# Reading an Interface: Nanobody Variants Against a HEPN Domain Protein

The target is a bacterial HEPN domain protein. HEPN domains are small helical domains, found in many prokaryotic toxin–antitoxin systems. The sequence below may be only one domain of the protein.

Target sequence: MSEQVEKWLLKAEHDLIVARNESKIEGAPTDVICFHCQQAVEKYLKAFLTHHQVDMRRTHNIAELLTLCIEKDRDFEELKKRRIYELTIYAVQVRYPDDFYIPSPEETTEALTMAEYTRAFVMRKLS

The site is mostly helical: A63, T67, K80, Y85, E86, T88, I89, V92, Q93, R95, D98 and D99 lie in helices, while N61, Y96, F100 and Y101 lie in loops. It mixes greasy, aromatic and charged side chains.

The binder is a nanobody, numbered sequentially along its chain.

Starting sequence: EVQLVESGGGVVQPGGSLRLSCVASRIDFPPLFMAWYRQTPGNQRDWLATITVGGFTKYADSVKGRFTVSRDNAKNTVYLQMNSLRPEDTALYYCRDLIGEYWGQGTLVTVSS

In silico complex, binder last:
């Protein structure tokens, strides 16, 4: 596993640690939890693409990264079925404070589930 | 690249209603994070409402209770239902894809007697 792949994985793990820890706190900011779920997923996908030396310079969101992952390994269609690309909303709201919204507990649980599933999926592909 | 086309604008009397549509094309995934804006001459575009792919909505105070944003994911379409229209609602109305930062070309709404 290359040094750059390990760096992506480490950063993704840090985001997921933050999301998990915040989710255990009552009244924790769900927008922050979901943001870190989105960040983790993006970085796990980047780790996979980096491992396969795929050019991702033209990608701007999870949907585009996922499309490249699917082209490389069709098993990534499973992540599309789980709608992981919807997490991108949680990263974009930081650019548009006028459009800020607070994710529900149900949305937050789904974001965590998506991030955990993506982690397990990518780690199996890289093992 | 996403293309956005607004429609449904027109001339309506005060107290009337209009329903605007925004159709997204050239996309492989449903539009995730969409908003409506409006613009009067000489001013910046004002945010009105936002809708997520999951159906969460948020409104500017100026339109809350009068405007409703909704979507039909099968048609990649977002709607703005505008009720109890006032002359100050006269503007060019835009939809925007907040993920890719794309704008439609706008549809004109005129509220006058």
């Amino acid at each position: 596993m290359s040094e750059q792949v390990e760096k992506w994985l480490l950063k993704a793990e840090h985001d997921l640690i933050v999301a998990r820890n915040e989710s255990k706190i009552e009244g924790a900011p769900t927008d922050v939890i979901c943001f870190h779920c989105q960040q983790a997923v993006e970085k796990y996908l980047k780790a996979f693409l980096t491992h396969h030396q795929v050019d991702m310079r033209r990608t701007h969101n999870i949907a585009e990264l996922l499309t490249l992952c699917i082209e490389k390994d069709r098993d990534f269609e499973e992540l599309k079925k789980r709608r992981i690309y919807e997490l991108t909303i949680y990263a974009v709201q930081v650019r548009y404070p006028d459009d800020f919204y607070i994710p529900s507990p149900e949305e937050t649980t789904e974001a965590l589930t998506m991030a955990e599933y993506t982690r397990a999926f990518v780690m199996r592909k890289l093992s | 690249e996403v293309q956005l086309v607004e429609s449904g604008g027109g001339v309506v009397q005060p107290g009337g209603s209009l329903r605007l549509s925004c159709v997204a094309s050239r996309i492989d995934f449903p539009p995730l994070f969409m908003a409506w804006y409006r613009q009067t001459p000489g001013n910046q575009r004002d945010w009105l409402a936002t809708i997520t792919v999951g159906g969460f909505t948020k409104y500017a105070d100026s339109v809350k209770g009068r405007f409703t944003v909704s979507r039909d994911n099968a048609k990649n379409t977002v709607y703005l239902q505008m009720n109890s229209l006032r002359p100050e609602d006269t503007a060019l109305y835009y939809c925007r894809d907040l993920i890719g930062e794309y704008w439609g070309q706008g549809t004109l709404v005129t509220v006058s007697s």

In this first parent, CDR1 places F29 against the target's A63, K80 and Y85, P30 against Y85, L32 against Y85, E86 and I89, and F33 against I89 and V92. In CDR2, T52 meets I89 and Y101, V53 meets E86, F56 meets Y101 and K58 meets F100. In CDR3, I99 covers T88 and V92, while E101 forms a salt bridge with R95 and a hydrogen bond to Y96.

Every structure and outcome here is computed; none has been measured.

## Variant 1: F29Q, F33M

In the computational model, do F29Q and F33M together tighten or loosen the complex with the target?

Prediction: They loosen it. The parent stays as it was.

Both CDR1 phenylalanines rest on the target in the parent, F29 on A63, K80 and Y85, and F33 on I89 and V92. The variant has no reliable modelled pose, so its new contacts cannot be read. A plausible reason is that polar glutamine suits F29's partly greasy surroundings poorly, though F33M may share the blame.

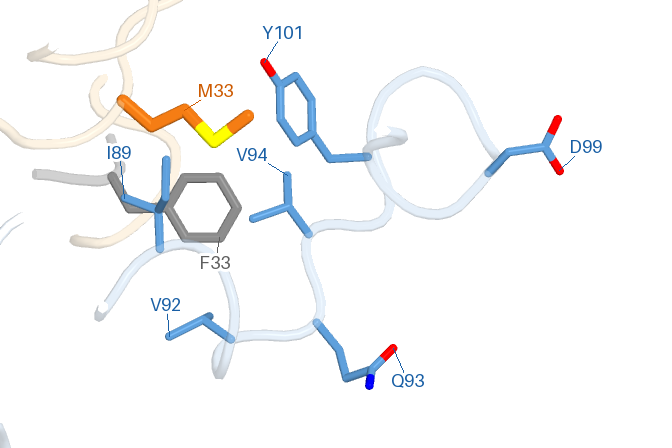
Close-up of F33M, with the old side chain in gray, the new one in orange and target residues including I89, V92 and D99 in blue. In every panel, a dashed line is a polar contact in that particular model; the text follows the consensus of the predictions, so the two can differ.

## Variant 2: F33Y, K58M, L98F

How would you characterise the impact of F33Y, K58M and L98F on the bound state?

Prediction: The bound state is strongly destabilised. The parent is kept.

In the parent, F33 covers target I89 and V92, K58 lies against F100, and L98 only grazes V92, R95 and Y96. F33Y adds a hydroxyl, K58M removes a positive charge, and L98F adds bulk. The model does not commit to a bound arrangement, so nothing shows which substitution does the harm.

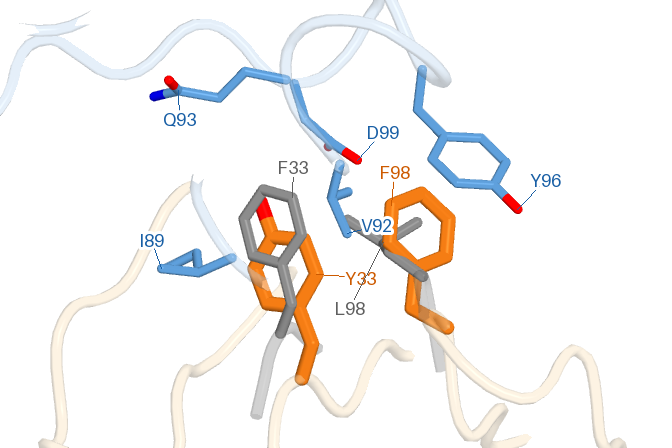
Close-up of F33Y and L98F, with target residues I89, V92, Q93, Y96 and D99.

## Variant 3: L32Q, I99S

Do L32Q and I99S leave the binder binding the target better or worse than the parent?

Prediction: Far worse. The parent carries on unchanged.

L32 sits in CDR1 against target Y85, E86 and I89; I99 sits in CDR3 against T88 and V92. Both substitutions swap a greasy side chain for a polar one, and the likely cost is lost hydrophobic contact. That remains an inference, because the variant's pose is too uncertain to inspect.

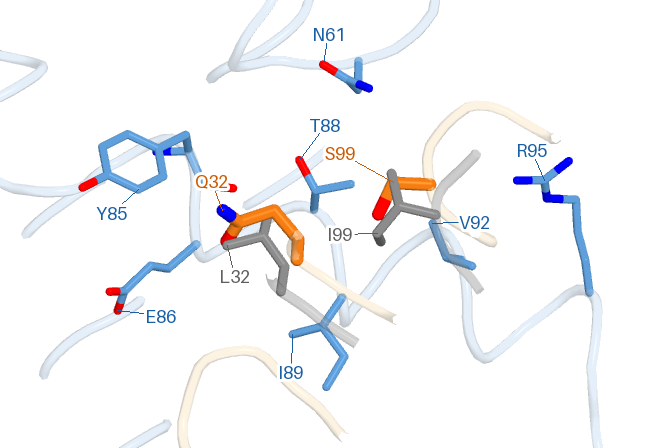
Close-up of I99S and L32Q, with target residues including Y85, I89, T88 and V92.

## Variant 4: F29L, F33L, V53Q

When compared with the parent, has the version with F29L, F33L and V53Q improved its binding to the target?

Prediction: No, binding has declined greatly. The parent stands.

F29 touches A63, K80 and Y85 on the target, F33 touches I89 and V92, and CDR2's V53 touches E86. Leucine stays greasy but gives up the aromatic ring, while glutamine makes position 53 polar. Losing two rings at once may matter, but without a dependable pose the three effects cannot be separated.

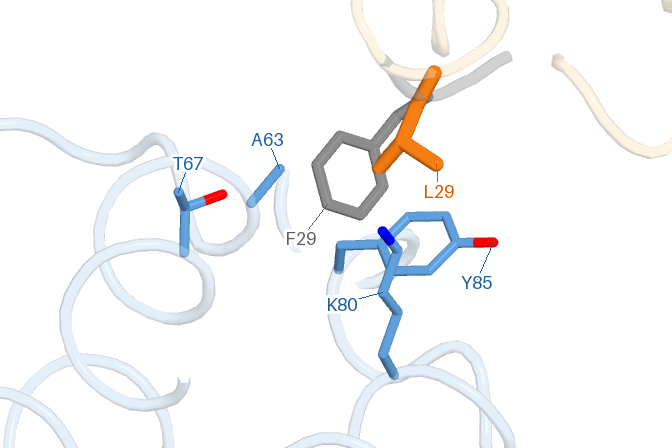
Close-up of F29L, with target residues A63, T67, K80 and Y85.

## Variant 5: F56R, E101Q

Does the variant with F56R and E101Q lose affinity for the target?

Prediction: Yes, much affinity is lost. The parent is retained.

F56, in CDR2, lies on target Y101. E101, in CDR3, pairs with R95 and hydrogen-bonds to Y96. Glutamine carries no charge, so it cannot keep the salt bridge to R95, which probably contributes to the decline. F56R also replaces an aromatic ring with a positive charge, and the model offers no trustworthy pose to divide the blame.

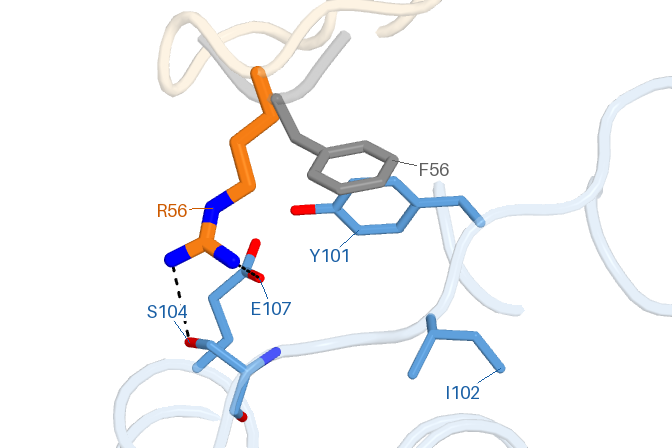
Close-up of F56R, with target residues Y101, I102, S104 and E107.

## Variant 6: F33Y, I99V

Could you give your best estimate of whether F33Y and I99V together strengthen, weaken or preserve binding to the target?

Prediction: They strengthen it, by this estimate. Both substitutions are carried forward in a new parent.

F33 lay on I89 and V92; Y33 now meets V92, Q93 and Y96 and hydrogen-bonds to D99. V99 keeps I99's contacts with T88 and V92, and its backbone hydrogen-bonds to R95. Elsewhere, K58 gains a hydrogen bond to the backbone of D98, and L98's backbone gains one to Y96. Tyrosine's hydroxyl, which phenylalanine lacks, plausibly helps beside D99. F33Y also appeared in Variant 2, so its companions there become the likelier culprits.

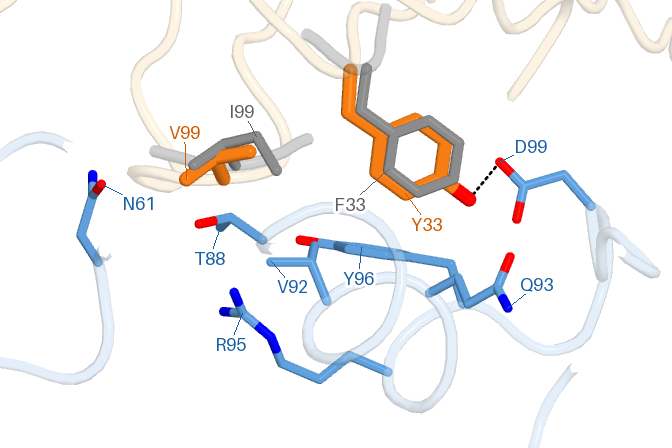
Close-up of F33Y and I99V, with target residues including T88, V92, Q93, Y96 and D99.

## Variant 7: F29L, F56E, L98I

In the computational model, do F29L, F56E and L98I tighten or loosen the complex with the target?

Prediction: They loosen it severely. The parent remains the one from Variant 6.

In that parent, F29 covers target A63, K80 and Y85, F56 covers Y101, and L98 lies on Y96 while its backbone hydrogen-bonds there. F56E puts a negative charge where an aromatic ring met Y101, a doubtful exchange. The modelled pose is unreliable, however, and the other two substitutions may also contribute.

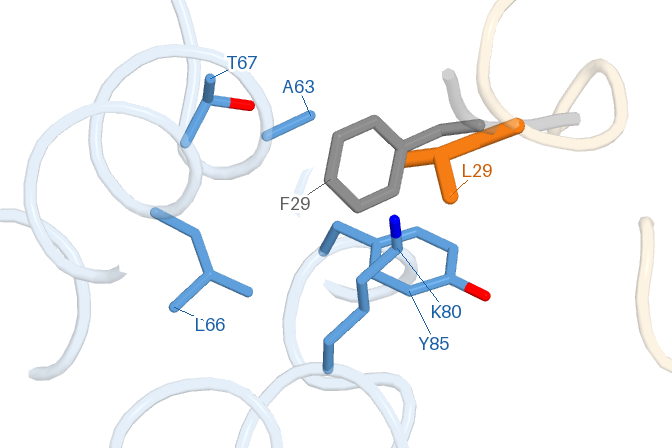
Close-up of F29L, with target residues A63, L66, T67, K80 and Y85.

## Variant 8: T52I, V53I, L98K

How would you characterise the impact of T52I, V53I and L98K on the bound state?

Prediction: The bound state is strongly stabilised. All three substitutions join the parent.

T52 scarcely reached I89; I52 covers I89 and Y101. I53 keeps V53's contact with E86. K98 still lies on Y96, adds a salt bridge with D99, and its backbone now hydrogen-bonds to R95 rather than Y96. The binder's R96 also gains a hydrogen bond to target Y96, although V99's backbone bond to R95 disappears. Opposite charges at K98 and D99, plus more greasy surface at I52, plausibly account for the gain; their shares are unknown.

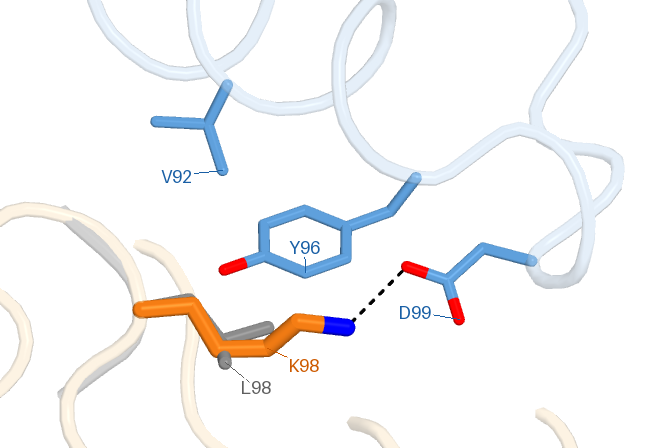
Close-up of L98K, with target residues V92, Y96 and D99.

## Variant 9: F29M, L32Y

Do F29M and L32Y leave the binder binding the target better or worse than the parent?

Prediction: Far worse. The parent from Variant 8 is unchanged.

M29 keeps all of F29's contacts: A63, K80 and Y85. L32 touched Y85, E86 and T88; Y32 touches Y85, T88 and I89, trading E86 for I89. These contacts do not explain so large a predicted decline. The lesson is caution: a side chain can reach the same neighbours and still score as a poor replacement.

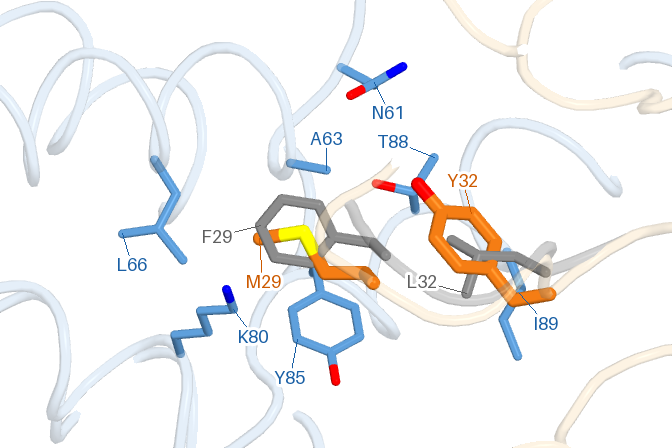
Close-up of F29M and L32Y, with target residues including A63, K80, Y85, T88 and I89.

## Variant 10: L32Q, I52V, F56L

When compared with the parent, has the version with L32Q, I52V and F56L improved its binding to the target?

Prediction: No, binding has declined greatly. The parent holds.

L32 was settled against Y85, E86 and T88, whereas Q32 makes only faint contact with A63, Y85, T88 and I89. V52 keeps I89 but loses Y101, and L56 still meets Y101 without an aromatic ring. Less greasy contact at positions 32 and 52 is a reasonable explanation, though the three substitutions are not separated.

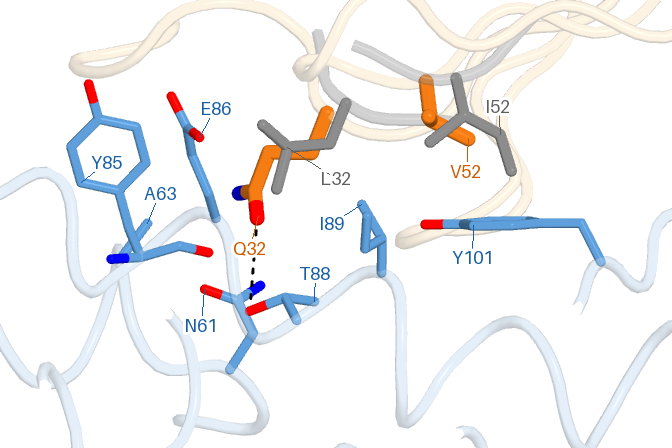
Close-up of L32Q and I52V, with target residues including Y85, E86, T88, I89 and Y101.

## Variant 11: F29S, P30A, T50I

Does the variant with F29S, P30A and T50I lose affinity for the target?

Prediction: No, affinity is preserved, about level with the parent. None of the three substitutions is adopted.

S29 keeps Y85 but gives up A63 and K80, and A30 loses P30's contact with Y85. I50 now lies against D99, which T50 only brushed. The binder's D28 comes near target E64, a like-charge pairing, and R96 no longer lies on Y96. The new I50 contact may offset some losses, but the contacts alone do not settle why the balance is even.

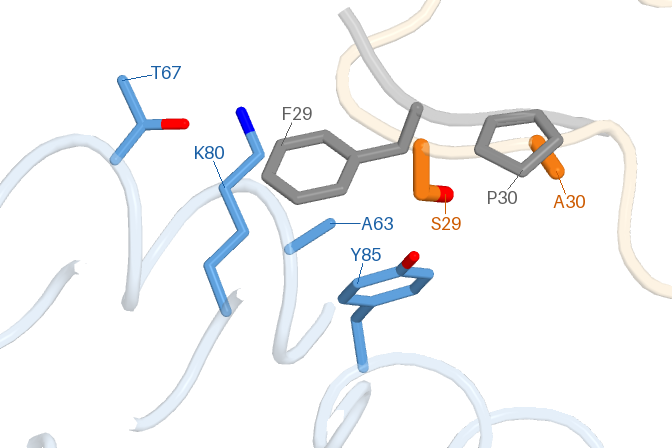
Close-up of F29S and P30A, with target residues A63, T67, K80 and Y85.

## Variant 12: Y33H, T50I

Could you give your best estimate of whether Y33H and T50I strengthen, weaken or preserve binding to the target?

Prediction: They weaken it, by this estimate. The parent is kept.

Y33 touched I89, V92, Q93 and D99 and hydrogen-bonded to D99. H33 keeps V92, D99 and that bond, but loses I89 and Q93. I50 again gains D99, while K58 loses its contact there. T50I was tolerated in Variant 11, so suspicion leans towards the smaller histidine, without proof.

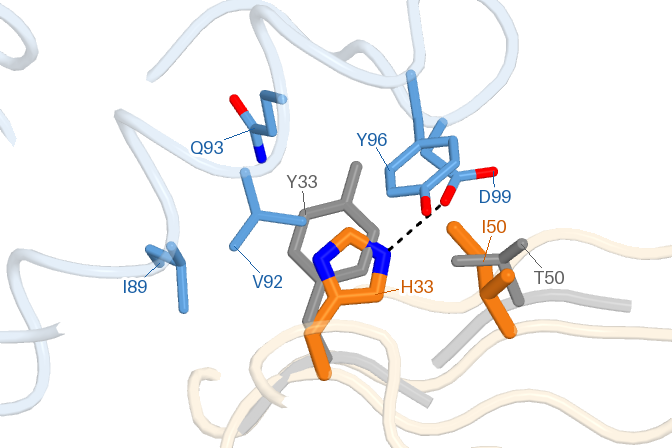
Close-up of Y33H and T50I, with target residues I89, V92, Q93, Y96 and D99.

## Variant 13: Y33V, K98L, V99I

In the computational model, do Y33V, K98L and V99I tighten or loosen the complex with the target?

Prediction: They loosen it severely. The parent is unaltered.

The binder shifts on the target. V33 touches only V94, losing Y33's contacts and its hydrogen bond to D99. L98 barely meets V94, where K98 had paired with D99, and I99 keeps V92 but not T88. K58 and R96 also lose hydrogen bonds. Uncharged leucine cannot keep the salt bridge to D99, a likely part of the cost, alongside the loss of tyrosine.

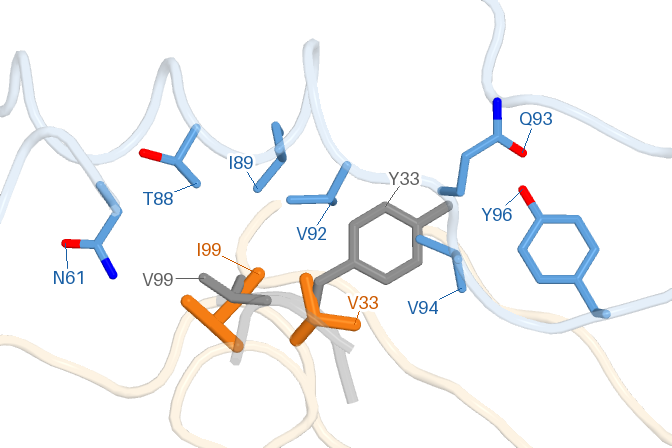
Close-up of Y33V and V99I, with target residues including T88, I89, V92, V94 and Y96.

## Variant 14: P30A, Y33M

How would you characterise the impact of P30A and Y33M on the bound state?

Prediction: The bound state is strongly destabilised. The parent stays in place.

A30 loses P30's contact with target Y85. M33 still touches V92, Q93 and D99, but drops I89 and the hydrogen bond to D99. K98's backbone bond to R95 also goes. Since P30A was tolerated in Variant 11's company, Y33M is the likelier problem: methionine has neither tyrosine's ring nor its hydroxyl.

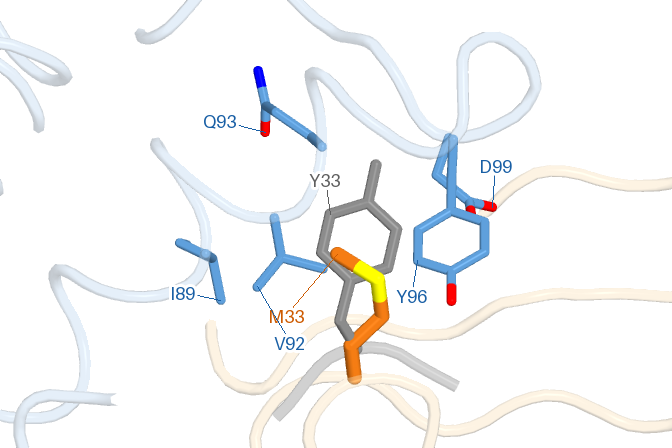
Close-up of Y33M, with target residues I89, V92, Q93, Y96 and D99.

## Variant 15: L32F, I53N, F56Y

Do L32F, I53N and F56Y leave the binder binding the target better or worse than the parent?

Prediction: Far worse. The parent does not change.

F32 keeps Y85 and E86 but loses T88. N53 still touches E86 and adds a hydrogen bond to it, and Y56 stays on Y101. Elsewhere, P30 loses Y85, Y33 loses Q93 and K58 loses D99. The direct contacts survive too well to explain the size of the decline; an added hydrogen bond clearly does not guarantee a better prediction.

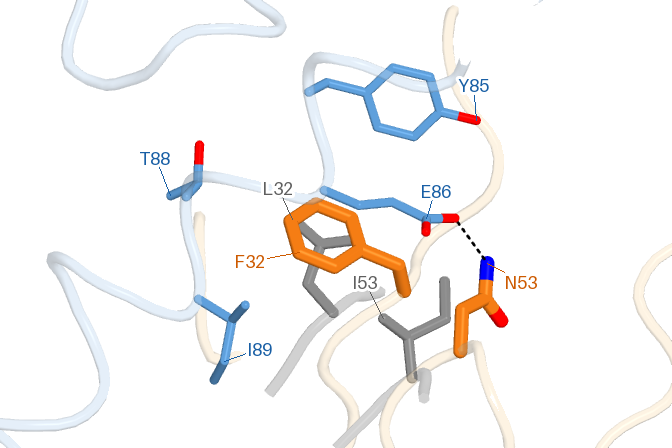
Close-up of L32F and I53N, with target residues Y85, E86, T88 and I89.

## Variant 16: L32K, K58T, V99P

When compared with the parent, has the version with L32K, K58T and V99P improved its binding to the target?

Prediction: No, binding has declined greatly. The parent is retained.

L32 meets Y85, E86 and T88; K58 hydrogen-bonds to the backbone of D98 and touches D99; V99 covers T88 and V92. K58T removes a positive charge beside two acidic residues, a plausible loss. The model gives no dependable pose, so the parts played by L32K and V99P stay open.

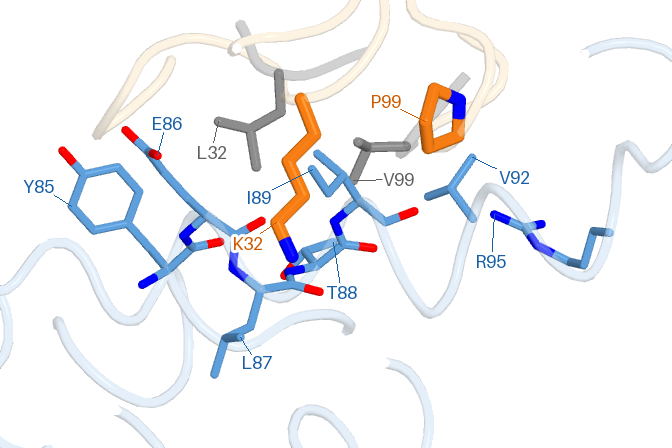
Close-up of L32K and V99P, the variant laid onto the earlier design's pose, with target residues including Y85, E86, T88 and V92.

## The overall best

The best design is the parent set by Variant 8, predicted to bind far better than the start. It carries F33Y, T52I, V53I, L98K and I99V.

Final sequence: EVQLVESGGGVVQPGGSLRLSCVASRIDFPPLYMAWYRQTPGNQRDWLATIIIGGFTKYADSVKGRFTVSRDNAKNTVYLQMNSLRPEDTALYYCRDKVGEYWGQGTLVTVSS

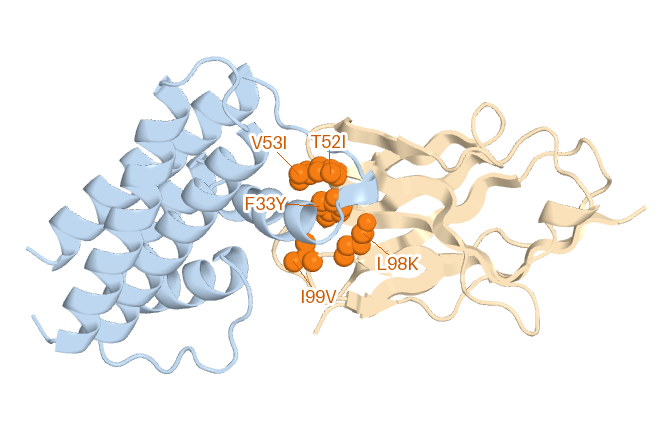
The whole final complex, with the target in pale blue, the binder in pale orange and the side chains that differ from the start as orange spheres.

## What this target wants from a binder

The predictions favor a greasy CDR1 and CDR2 surface joined to a charged, hydrogen-bonding CDR3.

At binder position 33, they favor tyrosine, which reaches I89, V92, Q93 and D99; variants with methionine, leucine, histidine or valine there all fared worse. At 32, leucine against Y85, E86 and T88 is the safest choice, since every variant replacing it declined, always with other substitutions present. Phenylalanine at 56, facing Y101, carries the same advice and the same doubt.

Isoleucine at 52 and 53 suits I89, Y101 and E86, though its benefit arrived together with K98. At 98, a positive charge suits D99. At 99, valine or isoleucine fits T88 and V92, while variants with serine or proline declined. Keeping K58 near D98 and D99, and E101 paired with R95, looks prudent, though neither was tested alone.

Positions 29 and 30 seem more forgiving: F29S and P30A were tolerated together with T50I, yet other variants changing F29 fell, so phenylalanine remains the cautious choice. Above all, the predictions advise against polar replacements at 32, charge at 56, and the loss of tyrosine at 33 or of lysine at 98.